# Side-chain changes in a nanobody against a DinB family protein

This site on a DinB family protein from the Bacteroidota/Chlorobiota group poses a problem of mixed chemistry. Nonpolar side chains lie among amides, histidines and charged groups, while several glycines leave the backbone exposed. A binder has to cover the greasy parts without stranding polar groups that would otherwise bond to water.

Target sequence: MRTLLTLIFGLLVFSGTAQNSIIDGLVTDFERGKTLSLAYIDAMPDDKFDFSPDDEAQTFAVQMLHMAQGTVGLSANGTGAASPFGQVNLAEDKANHTKARIAEITTEAFDFVISSVKEMDASTFDEIVERGPFKVSRLGWVQKAKEHLNHHRGQTAVYLRLNGVKPPQYNLF

Starting nanobody (VHH): QLQLVESGGGLVQAGGSMRLSCAASRNFIMTFAGWHRQAPGKQRELVAKIDVNGDTYADSVKGRFTISRDNTKNTVYLQMNSLKVEDTAVYYCAAIFDWDFGAYWGQGTQVTVSS

Computed backbone of the complex, before any changes:
């Protein structure tokens, strides 16, 4: 009885408190991504959220909404967590194109991603999740979320400069 | 709510042609679009896809089928020529959109090729 209880308690402790350096690194990277993305949103003048560099480029508002929603969707393919946004394209609603709304959506998006990455079971990292023709591991989907968010945020540094704003300091660590 | 709606299926004689359409219910950008099919008792298989790398076909349909897309109509097409009885299946449209990277599937359309 004591040995069985110890084994069960030990399994629960390992499951509930298991550390994984990959998960910790991803959480740290998404926390940094949240901080920097919110700093970019704050730095853009309120009346410049519909700015685009040319007639075919996405506006700053759309860039940030795509960044936020794409990060949620890509990470959710790996984590299995249900998106907080439902099956709507947030950028289609012009009411979402304000600084205040984009900051709220970005906060909610990154908090969801960070929470769901913290809950991942590292033993499942190599399990393949198929989306259309894409066969990617659970870990791979989360890594693509990080790649995608930095692609969009990185582009918006130029949007800021074109509006006379020096982008917030980039901190890799 | 986003929906993919297939149309154009039905009965056709071997050697004939048919065009399938897949329309999205809202205006958005597809990063991937494709057609899959499932014959009775078989696994679902990719038939054709179009993405940023171009279009790709299953070996069994190369030279007979053509995938295309019209972004102004949010529609993906599958032109099927020289149809064979072996092409009989339920055809499913699939898409991935750039805002959430989730997979979306249509309900399927039956294609029946008679000899």
């Amino acid at each position: 009885m004591r040995t069985l209880l110890t084994l069960i308690f030990g399994l629960l402790v390992f499951s509930g408190t298991a550390q994984n350096s990959i998960i910790d690194g991803l959480v740290t990277d998404f926390e940094r991504g949240k901080t920097l993305s919110l700093a970019y949103i704050d730095a853009m003048p309120d009346d410049k959220f519909d700015f685009s560099p040319d007639d075919e480029a996405q506006t700053f508002a759309v860039q940030m909404l795509h960044m936020a929603q794409g990060t949620v969707g890509l990470s959710a393919n790996g984590t299995g967590a249900a998106s907080p946004f439902g099956q709507v394209n947030l950028a289609e609603d012009k009411a979402n194109h304000t600084k205040a709304r984009i900051a709220e959506i970005t906060t909610e998006a990154f908090d969801f991603v960070i929470s769901s990455v913290k809950e991942m079971d590292a033993s499942t990292f190599d399990e393949i999740v198929e989306r259309g023709p894409f066969k990617v591991s659970r870990l791979g989907w989360v890594q693509k979320a990080k790649e995608h968010l930095n692609h969009h945020r990185g582009q918006t540094a130029v949007y800021l400069r074109l509006n006379g704003v020096k982008p917030p300091q980039y901190n890799l660590f | 709510q986003l929906q993919l709606v297939e149309s154009g299926g039905g009965l056709v004689q071997a050697g004939g042609s048919m065009r399938l359409s897949c329309a999205a219910s809202r205006n958005f950008i597809m990063t991937f679009a494709g057609w899959h099919r499932q014959a009775p008792g078989k696994q679902r298989e990719l038939v054709a896809k179009i993405d940023v790398n171009g279009d790709t076909y299953a070996d069994s349909v190369k030279g007979r089928f053509t995938i295309s897309r019209d972004n102004t109509k949010n529609t993906v097409y599958l032109q099927m020529n020289s149809l064979k009885v072996e092409d009989t299946a339920v055809y499913y449209c699939a898409a991935i959109f750039d805002w959430d990277f989730g997979a979306y599937w249509g309900q399927g359309t039956q294609v029946t090729v008679s000899s």

All structures, and all verdicts on whether a change helped, hurt or left binding alone, came from computation rather than measurement. Each mutant was made from the best design so far, called the reference, and compared with it. Residues are numbered sequentially along each chain, not by an antibody scheme.

Mutant 1. The binder's CDR3 received Asp98→Phe and Phe101→Asn. Asp98 had only grazed the target's His66, whereas Phe101 had rested against Leu74 and His148, with its backbone hydrogen-bonded to Asn77. Think of the pair as a predicted downgrade to binding; the starting design remained the reference. No reliable bound arrangement emerged. Replacing a ring with a small amide may have removed useful nonpolar contact, but the two changes were not separated.

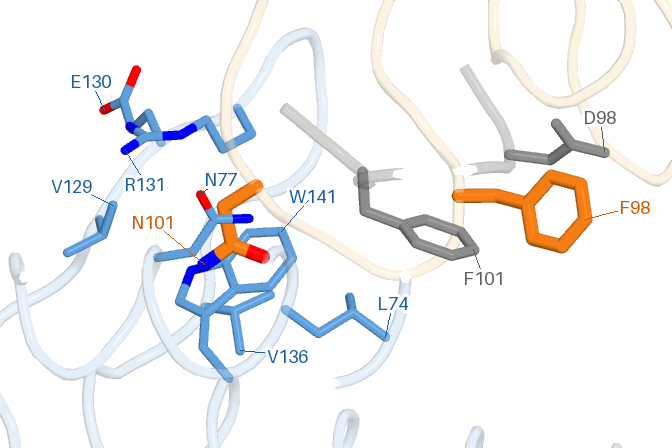
Phe101→Asn and Asp98→Phe are laid onto the earlier design's pose, with old side chains gray, new ones orange, and target residues including Leu74, Asn77 and Arg131 blue. The close-ups each come from a single predicted structure, whose polar contacts are dashed; the text counts only contacts that most of the models share.

Mutant 2. Ala103→Glu altered a CDR3 residue that had touched Arg131 on a target strand. Modeling suggested that the binder gained affinity, and this mutant became the reference. Glu103 kept the contact and added a hydrogen bond to the backbone of the target's Gly132. Its carboxylate probably helped by reaching a backbone donor, and the nearby arginine may have suited its negative charge.

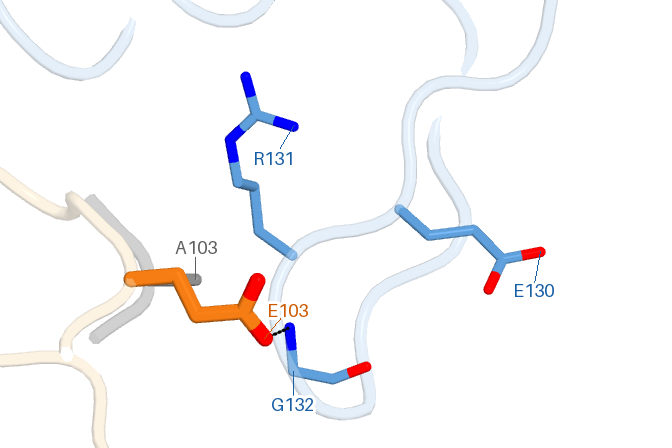
Ala103→Glu is shown with target residues Glu130, Arg131 and Gly132.

Mutant 3. Phe101→Arg replaced the binder ring that now lay against the target's Gly70, Leu74 and His148. The variant was predicted to bind far more weakly than the reference and was dropped. It could not be placed on the target with confidence. A charged group is costly to remove from water, and this helical patch presumably offered little in return.

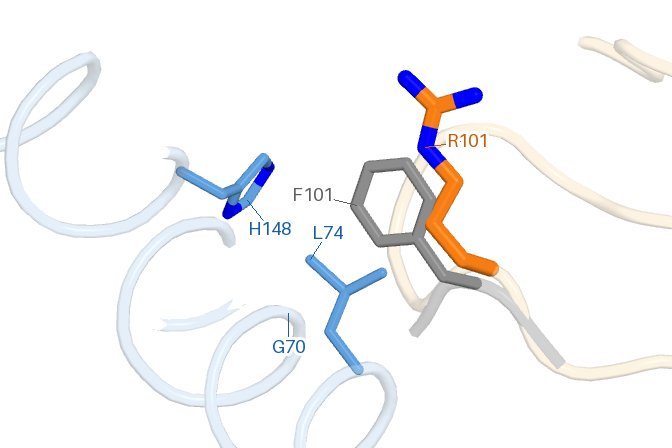
Phe101→Arg is shown with target residues Gly70, Leu74 and His148.

Mutant 4. Phe32→Tyr in CDR1 accompanied Phe101→Trp in CDR3. Phe32 had contacted the target's Pro133, and Phe101 its Gly70, Leu74 and His148. The pair boosted predicted affinity, and both changes entered the reference. Tyr32 covered Gly132 as well as Pro133. Trp101 lay against Leu74 and Phe134 and kept the backbone bond to Asn77, while the binder's Asp100 lost contact with Gln69. The larger aromatics plausibly fitted these surfaces more fully, though neither could be credited alone.

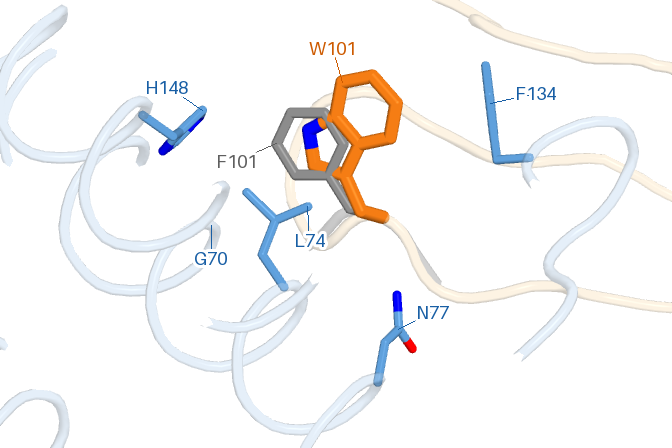
Phe101→Trp is shown with target residues Gly70, Leu74, Asn77, Phe134 and His148.

Mutant 5. Arg26→Val in CDR1 was combined with Trp101→Gln. Arg26 had formed a salt bridge with the target's Glu92, and Trp101 had spanned its Leu74 and Phe134. Think of this as a large downgrade in computed binding; neither change was kept. With no trustworthy complex to inspect, the cause could have been the loss of the charge pair, the ring or both. The result echoed the earlier polar replacements at position 101.

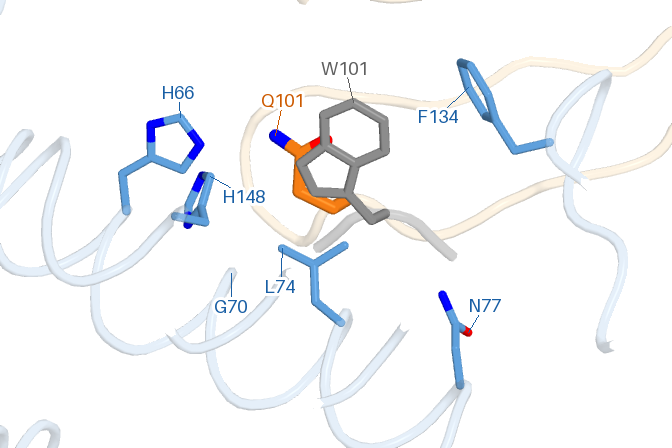
Trp101→Gln is shown with target residues including Leu74, Asn77 and Phe134.

Mutant 6. Trp99→Phe shrank a CDR3 ring that had touched the target's Gln69, Gln87, Val88 and Asn89. Modeling suggested that the binder retained its affinity, and the reference stood. Phe99 kept all but the Gln87 contact and preserved a backbone-to-backbone hydrogen bond with Gly70, while the binder's Asp100 returned to Gln69. A single ring apparently served about as well on this mostly polar surface.

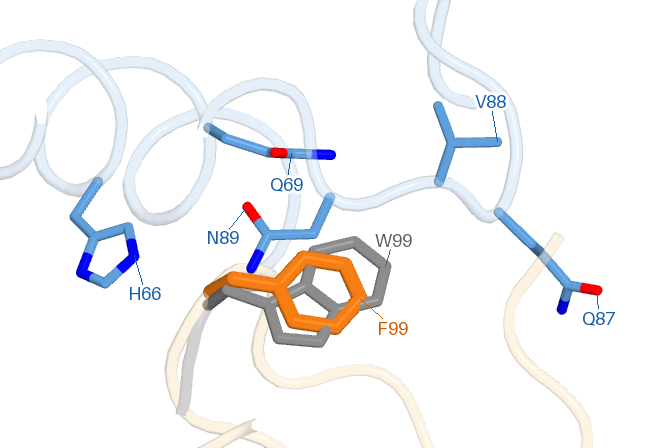
Trp99→Phe is shown with target residues including Gln69, Gln87, Val88 and Asn89.

Mutant 7. CDR3 received Ile96→Leu and Tyr104→Leu. Ile96 had leaned on the target's Arg131 and Phe134, and Tyr104 on its Gln87. The variant was expected to bind more weakly than the reference and was set aside. Leu96 kept both partners, but Leu104 scarcely reached Gln87, and the binder's Phe28 came away from Asn89 and Glu92. Losing the flat tyrosine face against an amide seemed the likelier cause, although it was not tested alone.

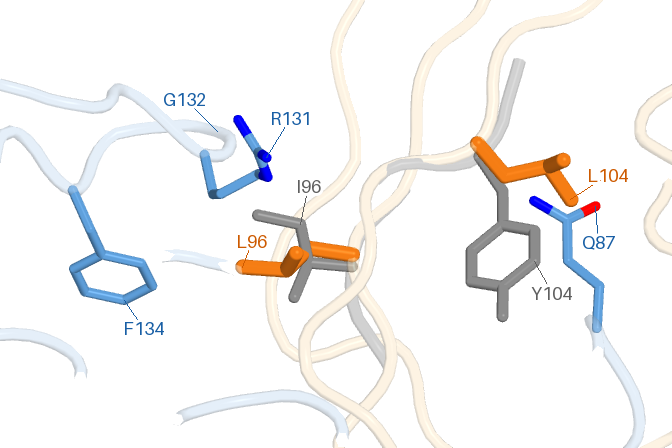
Ile96→Leu and Tyr104→Leu are shown with target residues Gln87, Arg131, Gly132 and Phe134.

Mutant 8. Ile96→Val shortened the binder side chain against the target's Arg131 and Phe134, while Asp98→Leu replaced an acid that had brushed His148. The changes spared predicted affinity but were not carried forward. Val96 held the same partners, and the backbone of Leu98 bonded to the target's His66. A smaller aliphatic residue seemed adequate at 96, unless the new bond masked a loss.

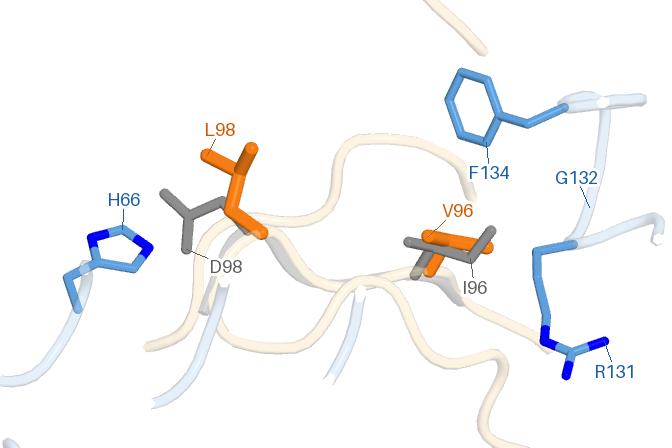
Ile96→Val and Asp98→Leu are shown with target residues His66, Arg131, Gly132 and Phe134.

Mutant 9. CDR1 received Phe28→Leu and Thr31→Val. Phe28 had rested on the target's Asn89 and Glu92, and Thr31 had skimmed Phe134. Think of these changes as neutral for modeled binding, leaving the reference in place. Leu28 made only faint contact, and Val31 had no lasting partner. The phenyl ring had probably gained little from polar neighbors with which it could form no ordinary hydrogen bond.

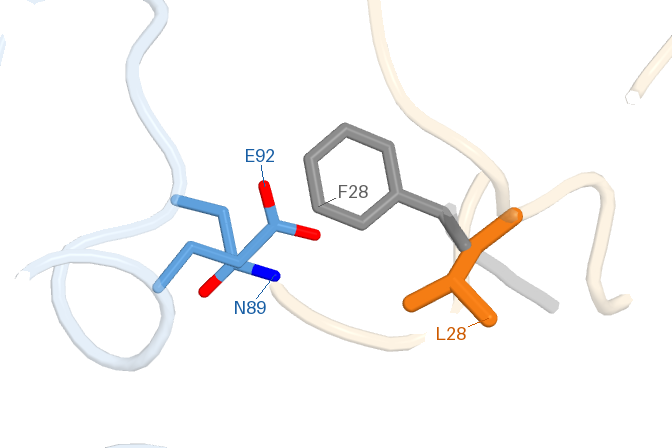
Phe28→Leu is shown with target residues Asn89 and Glu92.

Mutant 10. Asp98→Ser and Trp99→Ser altered adjacent CDR3 residues. Asp98 had just reached the target's His148, while Trp99 had covered Gln69 and Gln87 through Asn89 and bonded to Gly70. Modeling suggested that affinity held about level, so the reference stayed. Ser98 had no steady contact, Ser99 kept only Asn89, and the binder's Asp100 settled against Gln69. That contact may have compensated, but neither the ring nor the Gly70 bond appeared essential.

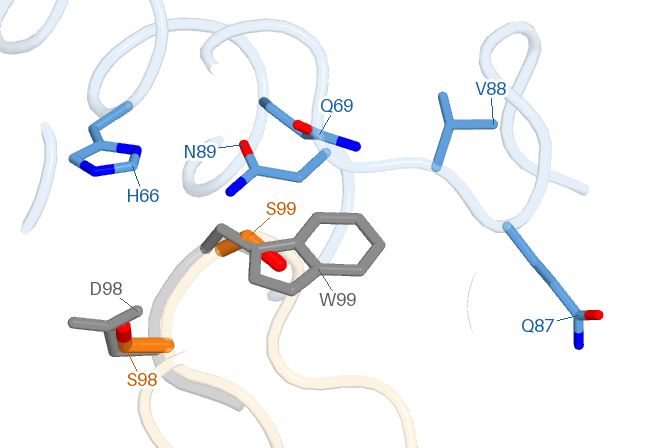
Trp99→Ser and Asp98→Ser are shown with target residues including His66, Gln69 and Asn89.

Mutant 11. Asp51→Phe changed a CDR2 residue at the fringe of the target's Pro133. Binding was predicted to be on par with the reference, which was retained. Phe51 met the target's Phe134. Such ring contacts are often favorable, but this one may have been too peripheral to matter.

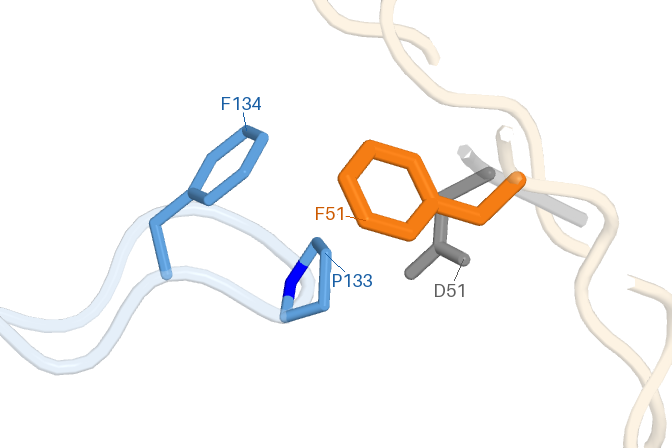
Asp51→Phe is shown with target residues Pro133 and Phe134.

Mutant 12. Tyr32→Lys came with Trp99→Met. The binder's Tyr32 had covered the target's Gly132 and Pro133, and Trp99 its Gln69 and the loop around Val88. The pair severely compromised predicted affinity and was discarded. No dependable binding geometry was found. Since position 99 had tolerated even serine, suspicion fell on Lys32, a flexible, charged substitute for a flat ring.

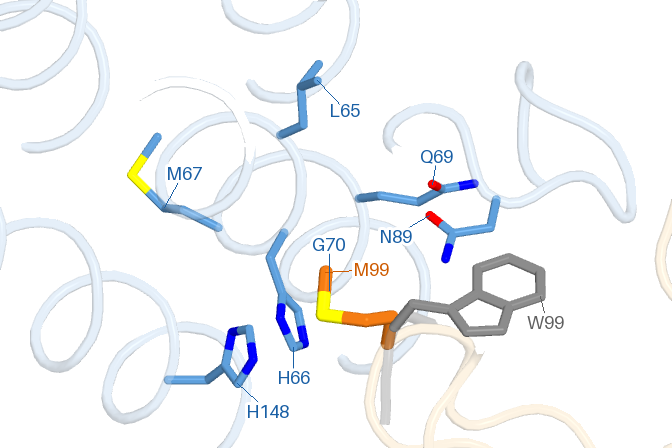
Trp99→Met is laid onto the earlier design's pose, with target residues including His66, Gln69, Gly70 and Asn89.

Mutant 13. Tyr32→Asp replaced the same binder ring over the target's Gly132 and Pro133, while Asp98→Glu lengthened the acid near His148. Think of the combination as a steep predicted downgrade, which left the reference unchanged. Asp32 contacted only Pro133, Glu98 grazed His66, and the binder's Trp99 lost its bond to Gly70. That bond had been dispensable in mutant 10, so exchanging the ring at 32 for a charge was the more plausible cause.

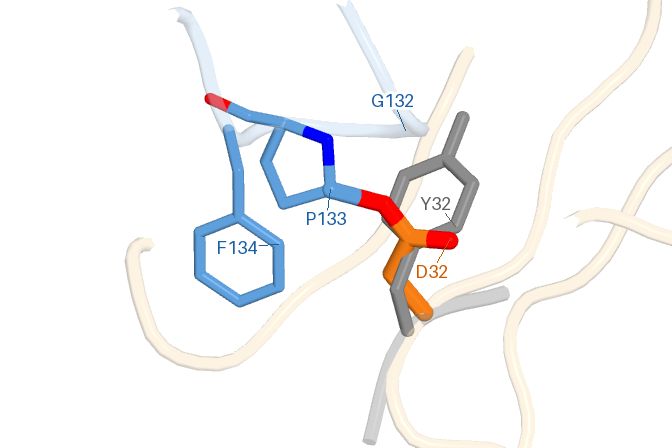
Tyr32→Asp is shown with target residues Gly132, Pro133 and Phe134.

Mutant 14. The binder received Asp51→Asn and Ile96→Leu. Asp51 had lightly touched the target's Pro133, and Ile96 had sat against Arg131 and Phe134. The pair left computed affinity about the same and was not adopted. Both new residues reproduced the old contacts. This apparent tolerance of Leu96 strengthened the inference that Tyr104→Leu had caused the loss in mutant 7.

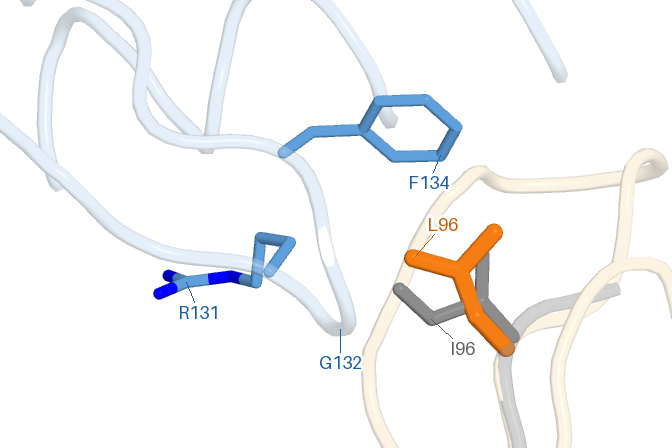
Ile96→Leu is shown with target residues Arg131, Gly132 and Phe134.

Mutant 15. Trp99→Phe was paired with Gly102→Leu in CDR3. Trp99 had contacted the target's Gln69 and Gln87 through Asn89, whereas Gly102 had lacked a steady partner. Modeling suggested that the binder gained affinity, and the mutant became the reference. Phe99 made the same contacts as in mutant 6, and Leu102 settled onto the target's helix at Gly73. Because Phe99 alone had been neutral, the leucine probably supplied the gain, filling space left open by the target's glycine.

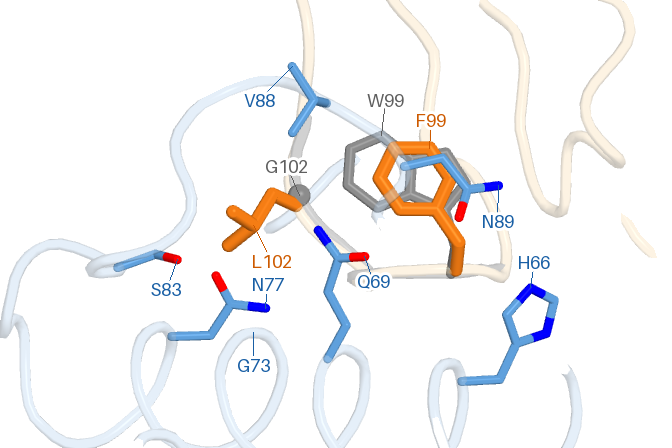
Trp99→Phe and Gly102→Leu are shown with target residues including Gln69, Gly73, Val88 and Asn89.

Mutant 16. CDR1 received Phe28→Tyr and Ile29→Asp. Phe28 had lain against the target's Asn89 and Glu92, while Ile29 had made no consistent contact. The variant was predicted to bind more strongly than the reference and replaced it. Tyr28 added contact with Val88 and hydrogen bonds to Glu92 and the Asn89 backbone, while Asp29 remained unengaged. The hydroxyl likely satisfied polar groups that phenylalanine had merely covered, though an indirect effect of Asp29 was possible.

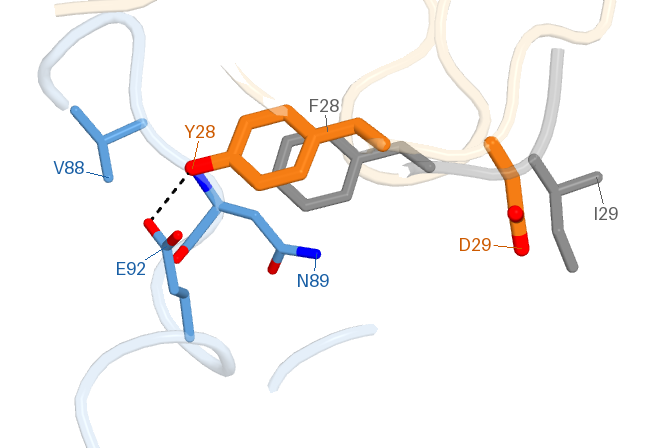
Phe28→Tyr and Ile29→Asp are shown with target residues Val88, Asn89 and Glu92.

Mutant 17. The binder received Thr31→Ile and Phe99→Trp. Thr31 had skimmed the target's Phe134, and Phe99 had touched Gln69, Val88 and Asn89. The pair compromised predicted affinity and was not kept. Ile31 pressed against Phe134, and Trp99 kept the Gly70 bond but missed Val88. The binder's Tyr28 lost Val88 and its bond to Asn89, and its Leu2 left Gln87. Tryptophan had been acceptable earlier, so it may have crowded the newly added Tyr28, although Ile31 could also have shifted CDR1.

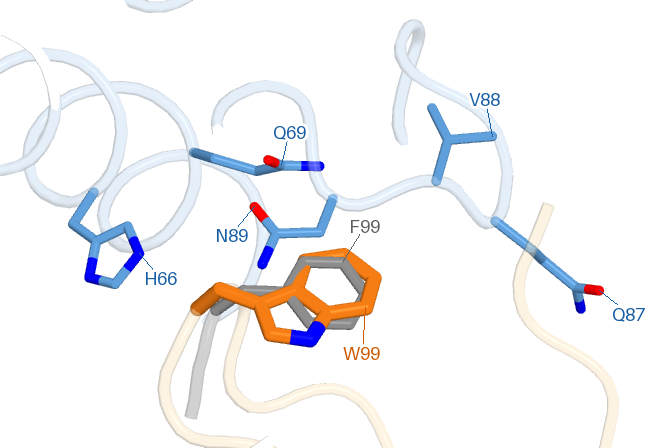
Phe99→Trp is shown with target residues including Gln69, Gln87, Val88 and Asn89.

The best design overall was mutant 16, carrying Phe28→Tyr, Ile29→Asp, Phe32→Tyr, Trp99→Phe, Phe101→Trp, Gly102→Leu and Ala103→Glu. It was predicted to bind far better than the starting nanobody, and its interface was modeled with confidence.

Final sequence: QLQLVESGGGLVQAGGSMRLSCAASRNYDMTYAGWHRQAPGKQRELVAKIDVNGDTYADSVKGRFTISRDNTKNTVYLQMNSLKVEDTAVYYCAAIFDFDWLEYWGQGTQVTVSS

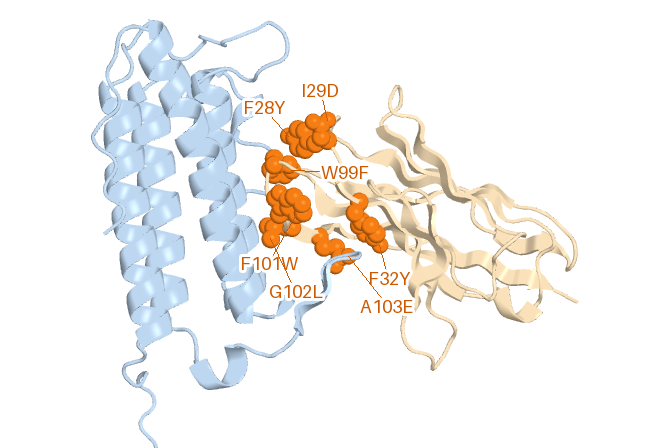
The whole final complex is shown with the target pale blue, the binder pale orange, and side chains that differ from the start as orange spheres.

Against this target, the predictions favored aromatic residues at two binder positions: tryptophan at 101 against the target's Leu74 and Phe134, and tyrosine at 32 over its Gly132 and Pro133. Around these, they favored Leu102 covering the target's Gly73, Glu103 bonding to the Gly132 backbone, and Tyr28 bonding to Asn89 and Glu92. The binder's Tyr104 against Gln87 seemed worth keeping, as did its Arg26 salt bridge to Glu92, though neither was changed alone. Binder position 96 accepted each branched aliphatic residue tried, and 51 and 98 tolerated varied chemistry. Position 99 was also permissive, although the design with Tyr28 fared better with Phe99 and Thr31 than with Trp99 and Ile31. The clearest thing to avoid was a charged or amide side chain in place of the ring at 101, or a charged one at 32, since every mutant carrying one lost predicted affinity.